# Mutating an antibody Fv against Cas2

The target is the CRISPR-associated endoribonuclease Cas2 from Clostridiaceae.

Target sequence: MIKGIVAYDITNNRYRNRLSKILENYAQRVQYSLFEFELPQDVHNKMLQDIEKLYRSYITYAYNAGNVDELTKSIRIYYMCEGCINKRLIYDYGKGDKKDKFII

Starting Fv, with the heavy (H:) and light (L:) chains each numbered sequentially: VH: EVQLQQSGAELVKPGASVKLSCTASGFTYTNHRTHWVKQRPEQGLEWIGRIDQRDGITKYDPKFQGKATITADTSSNSAYLQLSSLTSEDTAVYYCSRDTISRPLEYWGQGTLVTVSA VL: DIQMTQSPSSLSASLGGKVTITCKASQDIGYFLAWYQHKPGKGPRLLIHYVSYLQPGIPSRFSGSGSGRDYSFSISNLEPEDIATYYCLQRDGTSTFGGGTKLEIK

Predicted structure:
């Protein structure tokens, strides 16, 4: 299983919504623009292909429209090892499956 | 261990509304999606919809739009299914189910029987 | 919305035999297909996710395959505890169950 997060700062509504729809099939949203995933290798490779296709489409659109601000937006993917993901710290009001949300 | 506990059986009259609950325990940090599924006698499973309990965003099967309303209370780790304008077609067992990060509808509640009878 | 056509609606097979169940989606759903077992009086049980990945604890005699719109599920070396109704589920955006296949063992 390949584990990680996808983060993005895309502000264009159409492309942000399209990215969100892609990610909802592969991952779980944990913040507005942050998803966590846990995927077999071939499914993970497909997710990367889908993200790359969307981002190329977005940049082409933004370039042709002359929208310099949209050209600064990005998608970042960070990976976590098996043992590291269980060490996550979550600060969340009245939420979560644990009552003890500490800095360790 | 992960558990989903559903509210008890309901006997209701046509035209009324009912609200079912599903409370999760034993989950770790990340599972925020709860689904509702209908199972009528002699019929298969029907997906009603889901809620992402973190941000309250819902999705529904078109057949249940206007019939079902899914809500969540994040402080109690609970999700709810409200069924309105009840008819005999709404008589069924209703299951809640929860995703894990890697697996869809992995954990299931015990089911709640709703009986609509005049 | 995505429709799922599951076949057959019922099956009868012998112990130790093999059965195959199919699901056809109304559009390409890629990896977003899972298989469930449902027995009376219990909640459904996830068997296979992402088309072919077995849930932990599920015997390897259960298998799944397919791509695009056409998916298959097989049980080999049938055992008495395999008596159940089986469902595919698509989850490309929303979710849709197939119509189910009631398996009986004679």
């Amino acid at each position: 299983m390949i584990k990680g997060i996808v983060a993005y700062d895309i502000t264009n509504n159409r492309y942000r919504n399209r990215l969100s729809k892609i990610l909802e099939n592969y991952a779980q949203r944990v913040q507005y623009s942050l998803f966590e995933f846990e995927l077999p290798q071939d499914v993970h490779n497909k997710m990367l292909q889908d993200i790359e296709k969307l981002y190329r489409s977005y940049i082409t659109y933004a370039y042709n429209a002359g929208n310099v601000d949209e050209l600064t937006k990005s998608i970042r993917i960070y990976y976590m090892c098996e043992g590291c993901i269980n060490k996550r710290l979550i600060y969340d009001y009245g939420k979560g499956d644990k009552k003890d949300k500490f800095i360790i | 261990e992960v558990q989903l506990q559903q509210s008890g059986a309901e006997l209701v009259k046509p035209g009324a509304s009912v609200k079912l609950s599903c409370t999760a325990s034993g989950f770790t940090y990340t599972n925020h999606r709860t689904h509702w599924v209908k199972q009528r006698p002699e019929q298969g499973l029907e997906w009603i919809g889901r809620i992402d309990q973190r941000d309250g965003i819902t999705k529904y099967d078109p057949k249940f739009q206007g019939k079902a309303t899914i809500t969540a209370d994040t402080s109690s780790n609970s999700a709810y299914l409200q069924l309105s304008s009840l008819t005999s077609e709404d008589t069924a067992v209703y299951y809640c189910s929860r995703d894990t990060i890697s697996r869809p509808l992995e954990y299931w509640g015990q089911g709640t029987l709703v009986t609509v009878s005049a | 919305d995505i429709q799922m056509t599951q076949s057959p609606s019922s099956l009868s097979a012998s112990l130790g035999g093999k059965v195959t169940i199919t699901c056809k989606a109304s559009q390409d759903i890629g990896y977003f297909l899972a298989w469930y077992q449902h027995k009376p009086g219990k909640g459904p049980r996830l068997l296979i996710h992402y088309v072919s990945y077995l849930q932990p604890g599920i015997p390897s005699r259960f298998s799944g395959s397919g791509s695009g719109r056409d998916y298959s599920f097989s049980i080999s070396n049938l055992e008495p505890e395999d008596i159940a109704t089986y469902y595919c589920l698509q989850r490309d955006g929303t979710s849709t169950f197939g119509g189910g296949t009631k398996l009986e063992i004679k």

All structures and outcomes described here were predicted by computer, and none has been tested experimentally.

## Trial 1: H:H32N + H:R54K

Together, H:H32N + H:R54K were predicted to stabilize the complex relative to the starting design. In CDR-H1, H:His32 had rested against target Gln28, whereas the smaller asparagine only grazed Gln28 and Arg29. In CDR-H2, H:Arg54 had lain against target Val30 and hydrogen-bonded to its backbone. The lysine gave up those contacts for a salt bridge with target Asp92. Elsewhere, a backbone hydrogen bond appeared between H:Thr100 and target Gln28.

Pairing a flexible, positively charged side chain with an acidic loop residue is a plausible source of the gain, but the mutations arrived together and neither could be credited alone. Both were carried forward into the baseline, the best design so far.

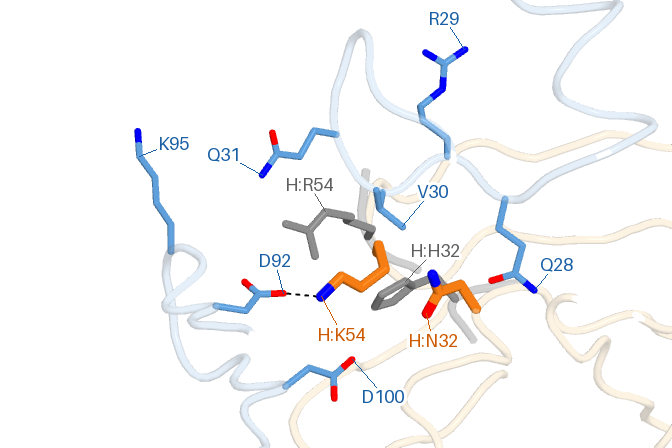
H:H32N and H:R54K near target Gln28, Arg29, Val30 and Asp92, with old side chains in gray, new ones in orange and target residues in blue. Here and below, any dashes link polar atoms that lie close in one sampled model; the text follows the consensus of the predictions, so the two can differ.

## Trial 2: L:F32I

L:F32I was predicted to destabilize the complex severely. The ring of L:Phe32, in CDR-L1, had sat against Asn25 and Tyr26 on a target helix. With isoleucine there, the Fv could not be placed on the target with confidence, so there were no reliable new contacts to inspect. Isoleucine is also hydrophobic, but it branches at the β-carbon, and bulk so close to the backbone may have fitted this site poorly. The baseline kept its phenylalanine.

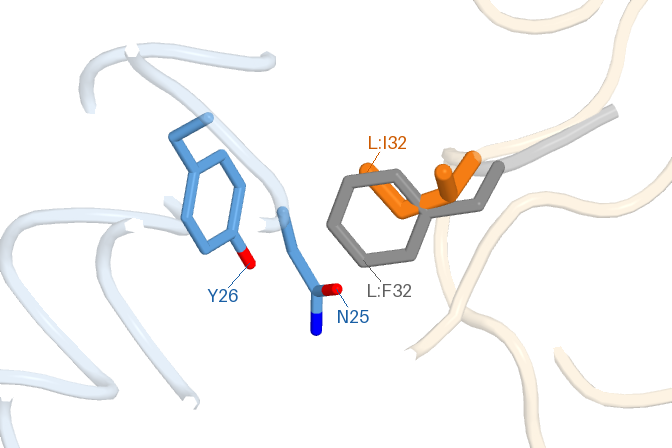
L:F32I beside target Asn25 and Tyr26.

## Trial 3: L:G93P

A large predicted destabilization followed L:G93P. In CDR-L3, L:Gly93 had made a backbone hydrogen bond with target Asn25, a residue also held by L:Arg91 and L:Asp92. The proline variant yielded no trustworthy binding arrangement. Glycine takes up little room and allows unusual backbone angles, while proline adds a ring, restricts the backbone and lacks an amide hydrogen. Any of these differences could have disturbed the loop's close approach to Asn25, and the mutation was dropped.

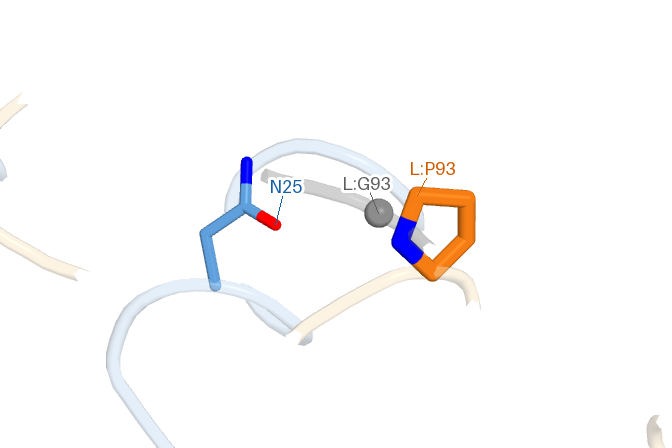
L:G93P next to target Asn25.

## Trial 4: H:T100V + L:Y53I

The pair H:T100V + L:Y53I was predicted to destabilize the complex greatly. H:Thr100 in CDR-H3 had formed a backbone hydrogen bond with target Gln28. L:Tyr53 in CDR-L2 had leaned on target Pro40 and Asp42 and hydrogen-bonded to the latter. After the change, the position of the Fv was too uncertain for contacts to be read.

Each mutation removed a hydroxyl, and the second also removed an aromatic ring. Isoleucine cannot supply a side-chain hydrogen bond to Asp42, which made it a reasonable suspect, but valine might equally have altered the shape of CDR-H3. Neither was retained.

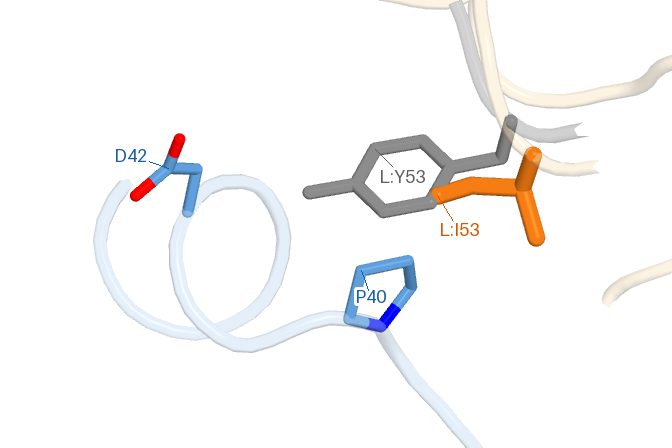
L:Y53I with target Pro40 and Asp42.

## Trial 5: L:F32L

L:F32L was predicted to stabilize the complex. Where the phenylalanine had touched both target Asn25 and Tyr26, leucine settled against Asn25 alone, and neighboring L:Tyr31 lost its hydrogen bond to target Asp42. These losses did not explain the improvement.

The comparison with trial 2 was more informative. Leucine and isoleucine are isomers, yet their outcomes were opposite. Leucine, like phenylalanine, is unbranched at the β-carbon, suggesting that this site needed a slim side-chain base more than an aromatic ring. L:Leu32 joined the baseline.

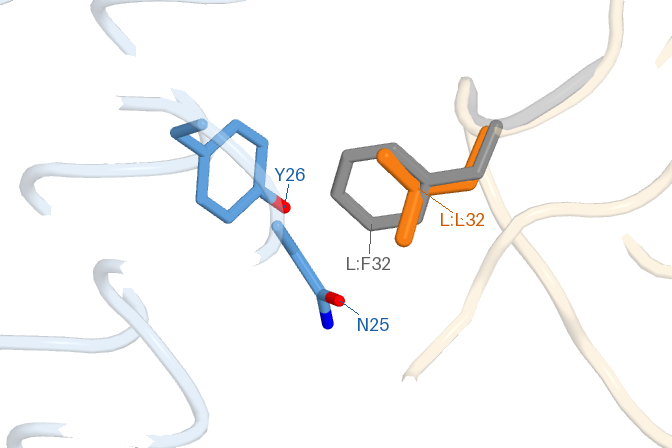
L:F32L alongside target Asn25 and Tyr26.

## Trial 6: L:G93V

With L:G93V, the complex was predicted to be much less stable. The backbone hydrogen bond from L:Gly93 to target Asn25 gave way to a marginal contact. The effects also spread: L:Arg91 lost its hydrogen bond to the Asn25 backbone, and H:Lys59 lost its salt bridge with target Glu24. L:Tyr31 regained its bond to target Asp42, evidently without compensating.

Valine has an amide hydrogen, so proline's lack of one could not account for both results. More likely, this position needed the small size or backbone freedom of glycine, which stayed in the baseline.

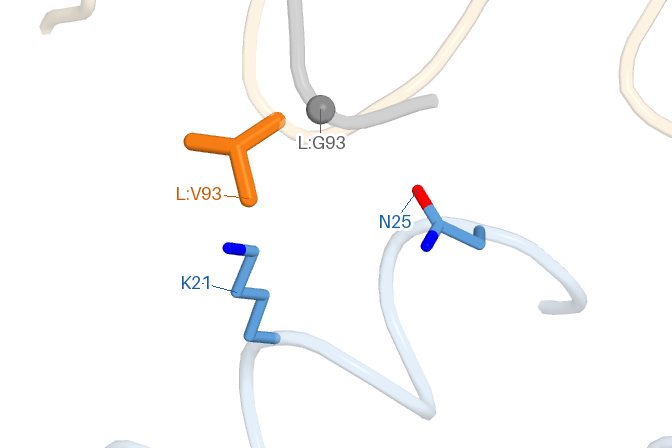
L:G93V near target Lys21 and Asn25.

## Trial 7: L:Y50F

L:Y50F left the predicted stability essentially unchanged. L:Tyr50 in CDR-L2 had covered a hydrophobic patch formed by target Leu39, Pro40 and Val43, and phenylalanine covered the same residues. Since the two side chains differ only by a hydroxyl, that group appeared to contribute little here. With nothing gained, the baseline kept tyrosine.

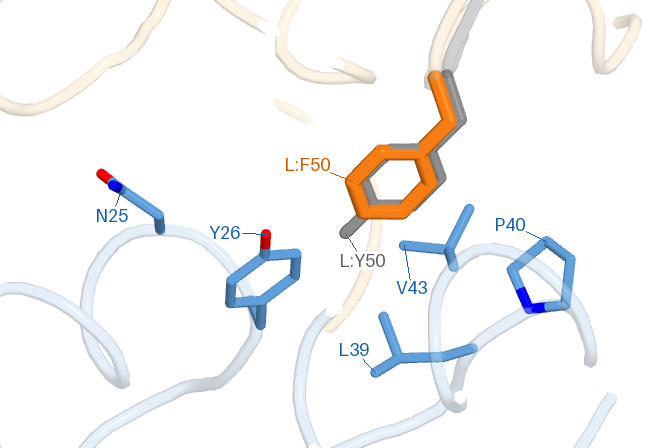
L:Y50F with target Leu39, Pro40 and Val43, as well as Asn25 and Tyr26.

## Trial 8: L:Y50M

L:Y50M was predicted to destabilize the complex. Of the patch beneath the tyrosine, methionine reached only target Val43, leaving Leu39 and Pro40. Farther away, H:Lys54 lost its salt bridge with target Asp92, while H:Tyr29 gained contact with target Val30 and L:Tyr31 hydrogen-bonded to target Asp42.

Hydrophobicity alone seemed insufficient at this position, where a flexible chain may have been a poor substitute for a flat, rigid ring. The mutation was discarded.

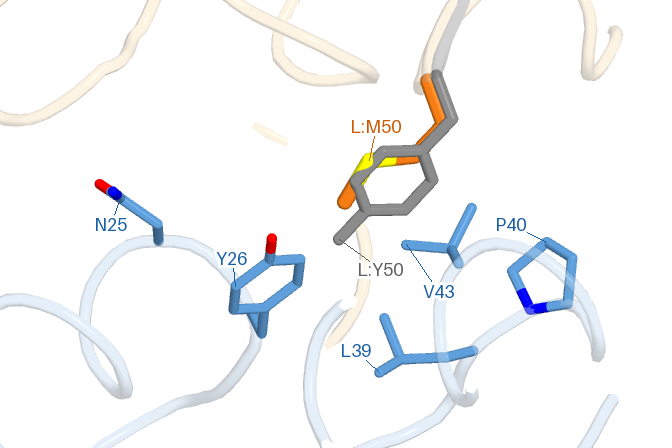
L:Y50M shown with target Asn25, Tyr26, Leu39, Pro40 and Val43.

## Trial 9: H:D55F

The prediction for H:D55F was a more stable complex. H:Asp55 in CDR-H2 had only brushed target Arg29, despite their opposite charges. Phenylalanine lay along Arg29, Val30, Gln31 and Tyr32, a target strand and the start of the following loop. In addition, H:Ile57 came to rest on Arg29, and H:Thr30 formed a backbone hydrogen bond with target Gln28.

A broad ring can bury the nonpolar portions of arginine and glutamine as well as conventionally hydrophobic residues. It probably made use of a surface that the short aspartate had left uncovered. H:Phe55 became part of the baseline.

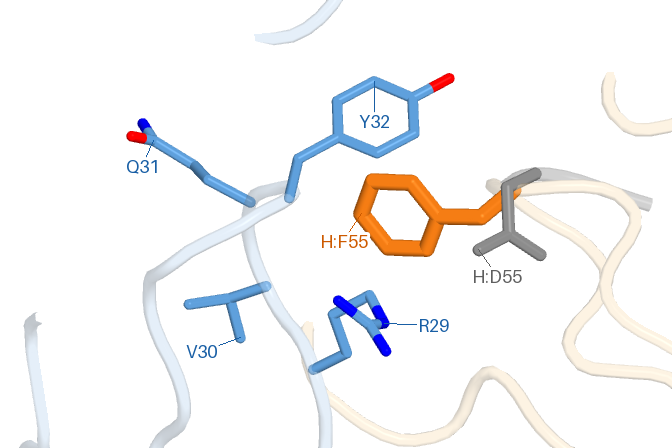
H:D55F beside target Arg29, Val30, Gln31 and Tyr32.

## Trial 10: L:Y50H

L:Y50H was predicted neither to stabilize nor to destabilize the complex appreciably. Histidine kept the tyrosine's contact with target Val43 but not those with Leu39 and Pro40. Meanwhile, H:Ser102 moved against target Glu38, and L:Tyr31 hydrogen-bonded to target Asp42.

Methionine had lost the same local contacts and fared worse, so those contacts could not explain the difference. The tolerated residues all had a flat aromatic ring, which may have been what mattered, although the baseline had also changed since trial 8. Tyrosine remained.

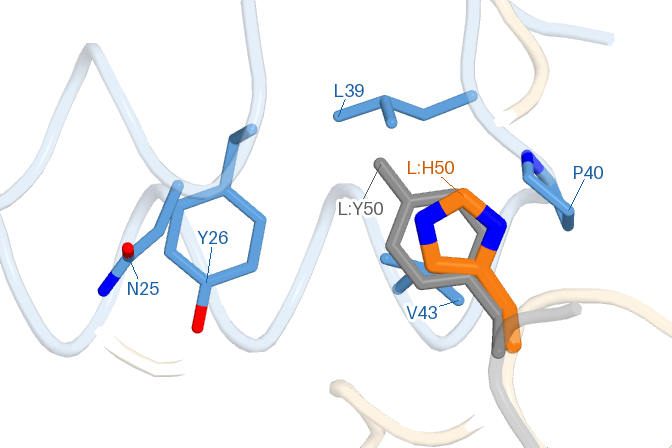
L:Y50H near target Leu39, Pro40 and Val43, with Asn25 and Tyr26 also drawn.

## Trial 11: H:N32H + H:D99S

Combining H:N32H + H:D99S made no clear difference to predicted stability. In the current baseline, H:Asn32 had hydrogen-bonded to the backbone of target Arg29. The restored histidine instead lay against target Gln28 and hydrogen-bonded to it. H:Asp99 in CDR-H3 had no persistent target contact, and neither did its replacement.

Around them, H:Tyr29 gained contact with target Asp92 and a backbone hydrogen bond with target Asp100, H:Arg33 leaned onto target Glu24, and H:Thr30 lost its bond to Gln28. Either polar residue seemed workable at H:32, though the serine could have masked an effect. The baseline was unchanged.

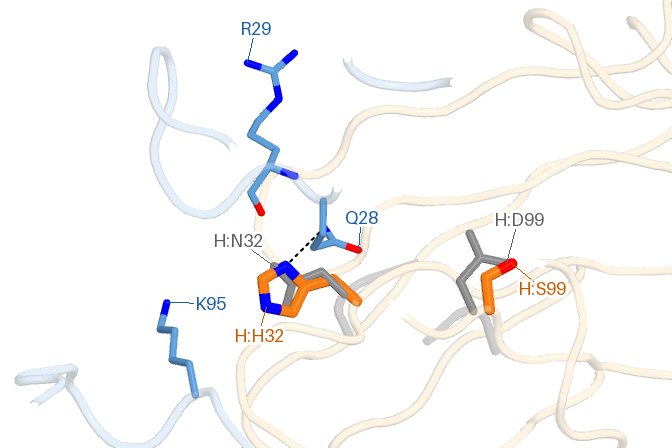
H:N32H and H:D99S with target Gln28, Arg29 and Lys95.

## Trial 12: H:F55N + H:I57E

H:F55N + H:I57E were together predicted to destabilize the complex. H:Phe55 had spanned target Arg29 through Tyr32, but asparagine scarcely reached Arg29, much like the original aspartate. H:Ile57 had also rested on Arg29, and its replacement put a negative charge close to target Glu24. A new contact between H:Ser102 and target Glu38 did not rescue the design.

Losing the ring fitted the lesson of trial 9, and charge repulsion may have added to the cost, but their shares could not be separated. Both mutations were set aside.

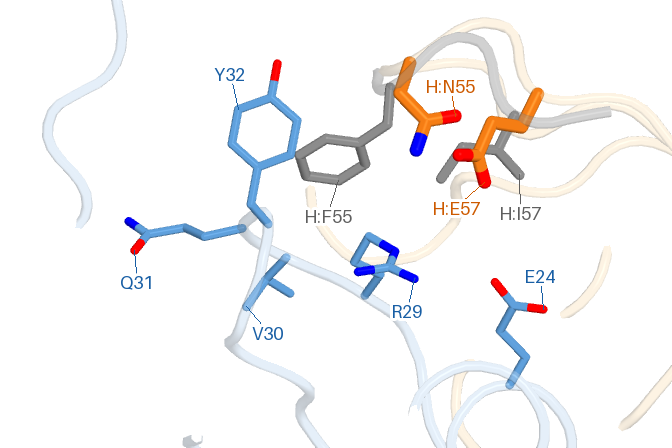
H:F55N and H:I57E near target Glu24 and Arg29 through Tyr32.

## Trial 13: H:I57N

Predicted stability stayed about level with H:I57N. The isoleucine's contact with target Arg29 disappeared, and asparagine made only glancing contact with target Glu24. That nonpolar contact therefore seemed dispensable. By inference, the loss in trial 12 owed more to removing the phenylalanine, adding a negative charge, or both. The baseline retained H:Ile57.

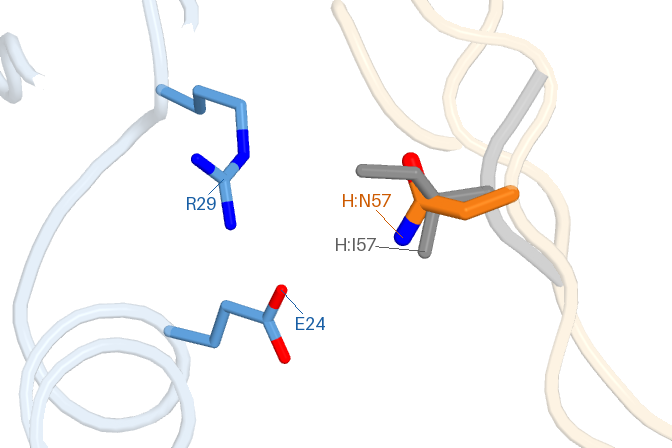
H:I57N with target Glu24 and Arg29.

## Trial 14: H:Y29I

H:Y29I had little predicted effect on the stability of the complex. H:Tyr29 in CDR-H1 had rested on target Ile90, whereas isoleucine found no lasting partner. H:Thr30 also lost its backbone hydrogen bond to target Gln28. Both contacts apparently carried little weight, a reminder that a visible interaction need not be an important one. The mutation was not adopted.

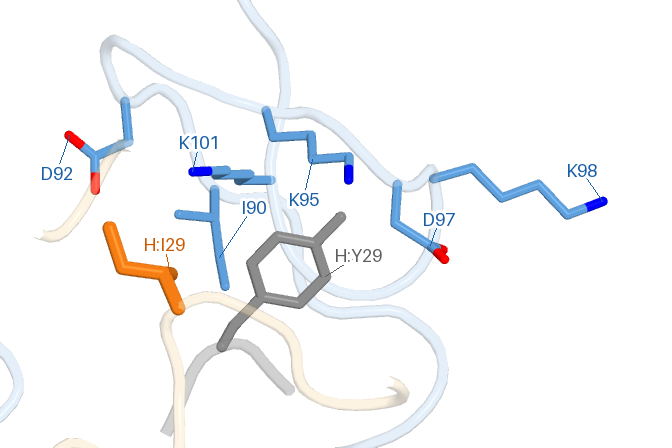
H:Y29I near target Ile90, Asp92, Lys95 and Asp97.

## Trial 15: H:I101H + L:Y53N

H:I101H + L:Y53N were predicted to destabilize the complex sharply. H:Ile101 in CDR-H3 had lain across the target strand at Glu36, Phe37 and Glu38, but histidine touched only Glu36. L:Asn53 kept the tyrosine's contact with target Pro40 while losing both the packing and the hydrogen bond at Asp42. L:Arg91 also lost its bond to the backbone of target Asn25, although H:Ser102 gained contact with Glu38.

Both polar replacements covered less of the target, and either could have caused the loss. Like trial 4, this cast suspicion on replacing L:Tyr53 without isolating its effect. Neither mutation was kept.

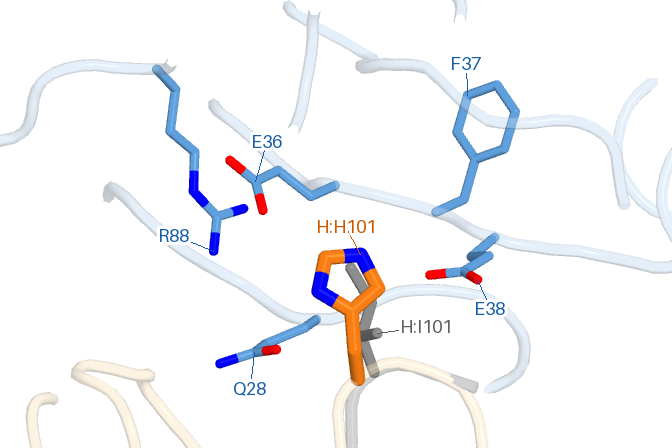
H:I101H with target Gln28, Glu36, Phe37, Glu38 and Arg88.

## The final design

The best design overall was the baseline established in trial 9, carrying H:H32N + H:R54K + H:D55F + L:F32L. It was predicted to form a much more stable complex than the starting Fv, and its interface was modelled with confidence.

Final sequence: VH: EVQLQQSGAELVKPGASVKLSCTASGFTYTNNRTHWVKQRPEQGLEWIGRIDQKFGITKYDPKFQGKATITADTSSNSAYLQLSSLTSEDTAVYYCSRDTISRPLEYWGQGTLVTVSA VL: DIQMTQSPSSLSASLGGKVTITCKASQDIGYLLAWYQHKPGKGPRLLIHYVSYLQPGIPSRFSGSGSGRDYSFSISNLEPEDIATYYCLQRDGTSTFGGGTKLEIK

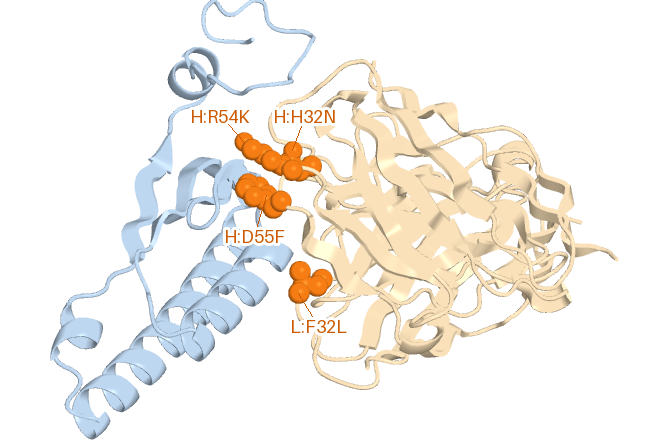
The whole final complex, with the target in pale blue, the binder in pale orange and side chains that differ from the start as orange spheres.

## What this target wants from a binder

The predictions favored a close fit around the target helix bearing Glu24 and Asn25. Asn25 was held by hydrogen bonds from L:Arg91, L:Asp92 and L:Gly93, with leucine the preferred neighbor at L:32. Target Glu24 formed salt bridges with H:Arg50 and H:Lys59, and target Asp92 with H:Lys54, so positive charge appeared to suit both sites, though it was never tested in isolation.

Aromatic rings were favored at H:55, over target Arg29 through Tyr32, and at L:50, by target Leu39, Pro40 and Val43. H:Ile101 on target Glu36 through Glu38 and L:Tyr53 at target Pro40 and Asp42 looked worth preserving, as did H:Thr100, with the caveat that each was changed only in a pair. H:29 and H:57 each tolerated a substitution that gave up its contact.

The predictions argued against replacing L:Gly93, β-branching at L:32, methionine at L:50 and short polar side chains at H:55. More tentatively, they discouraged placing a negative charge beside target Glu24.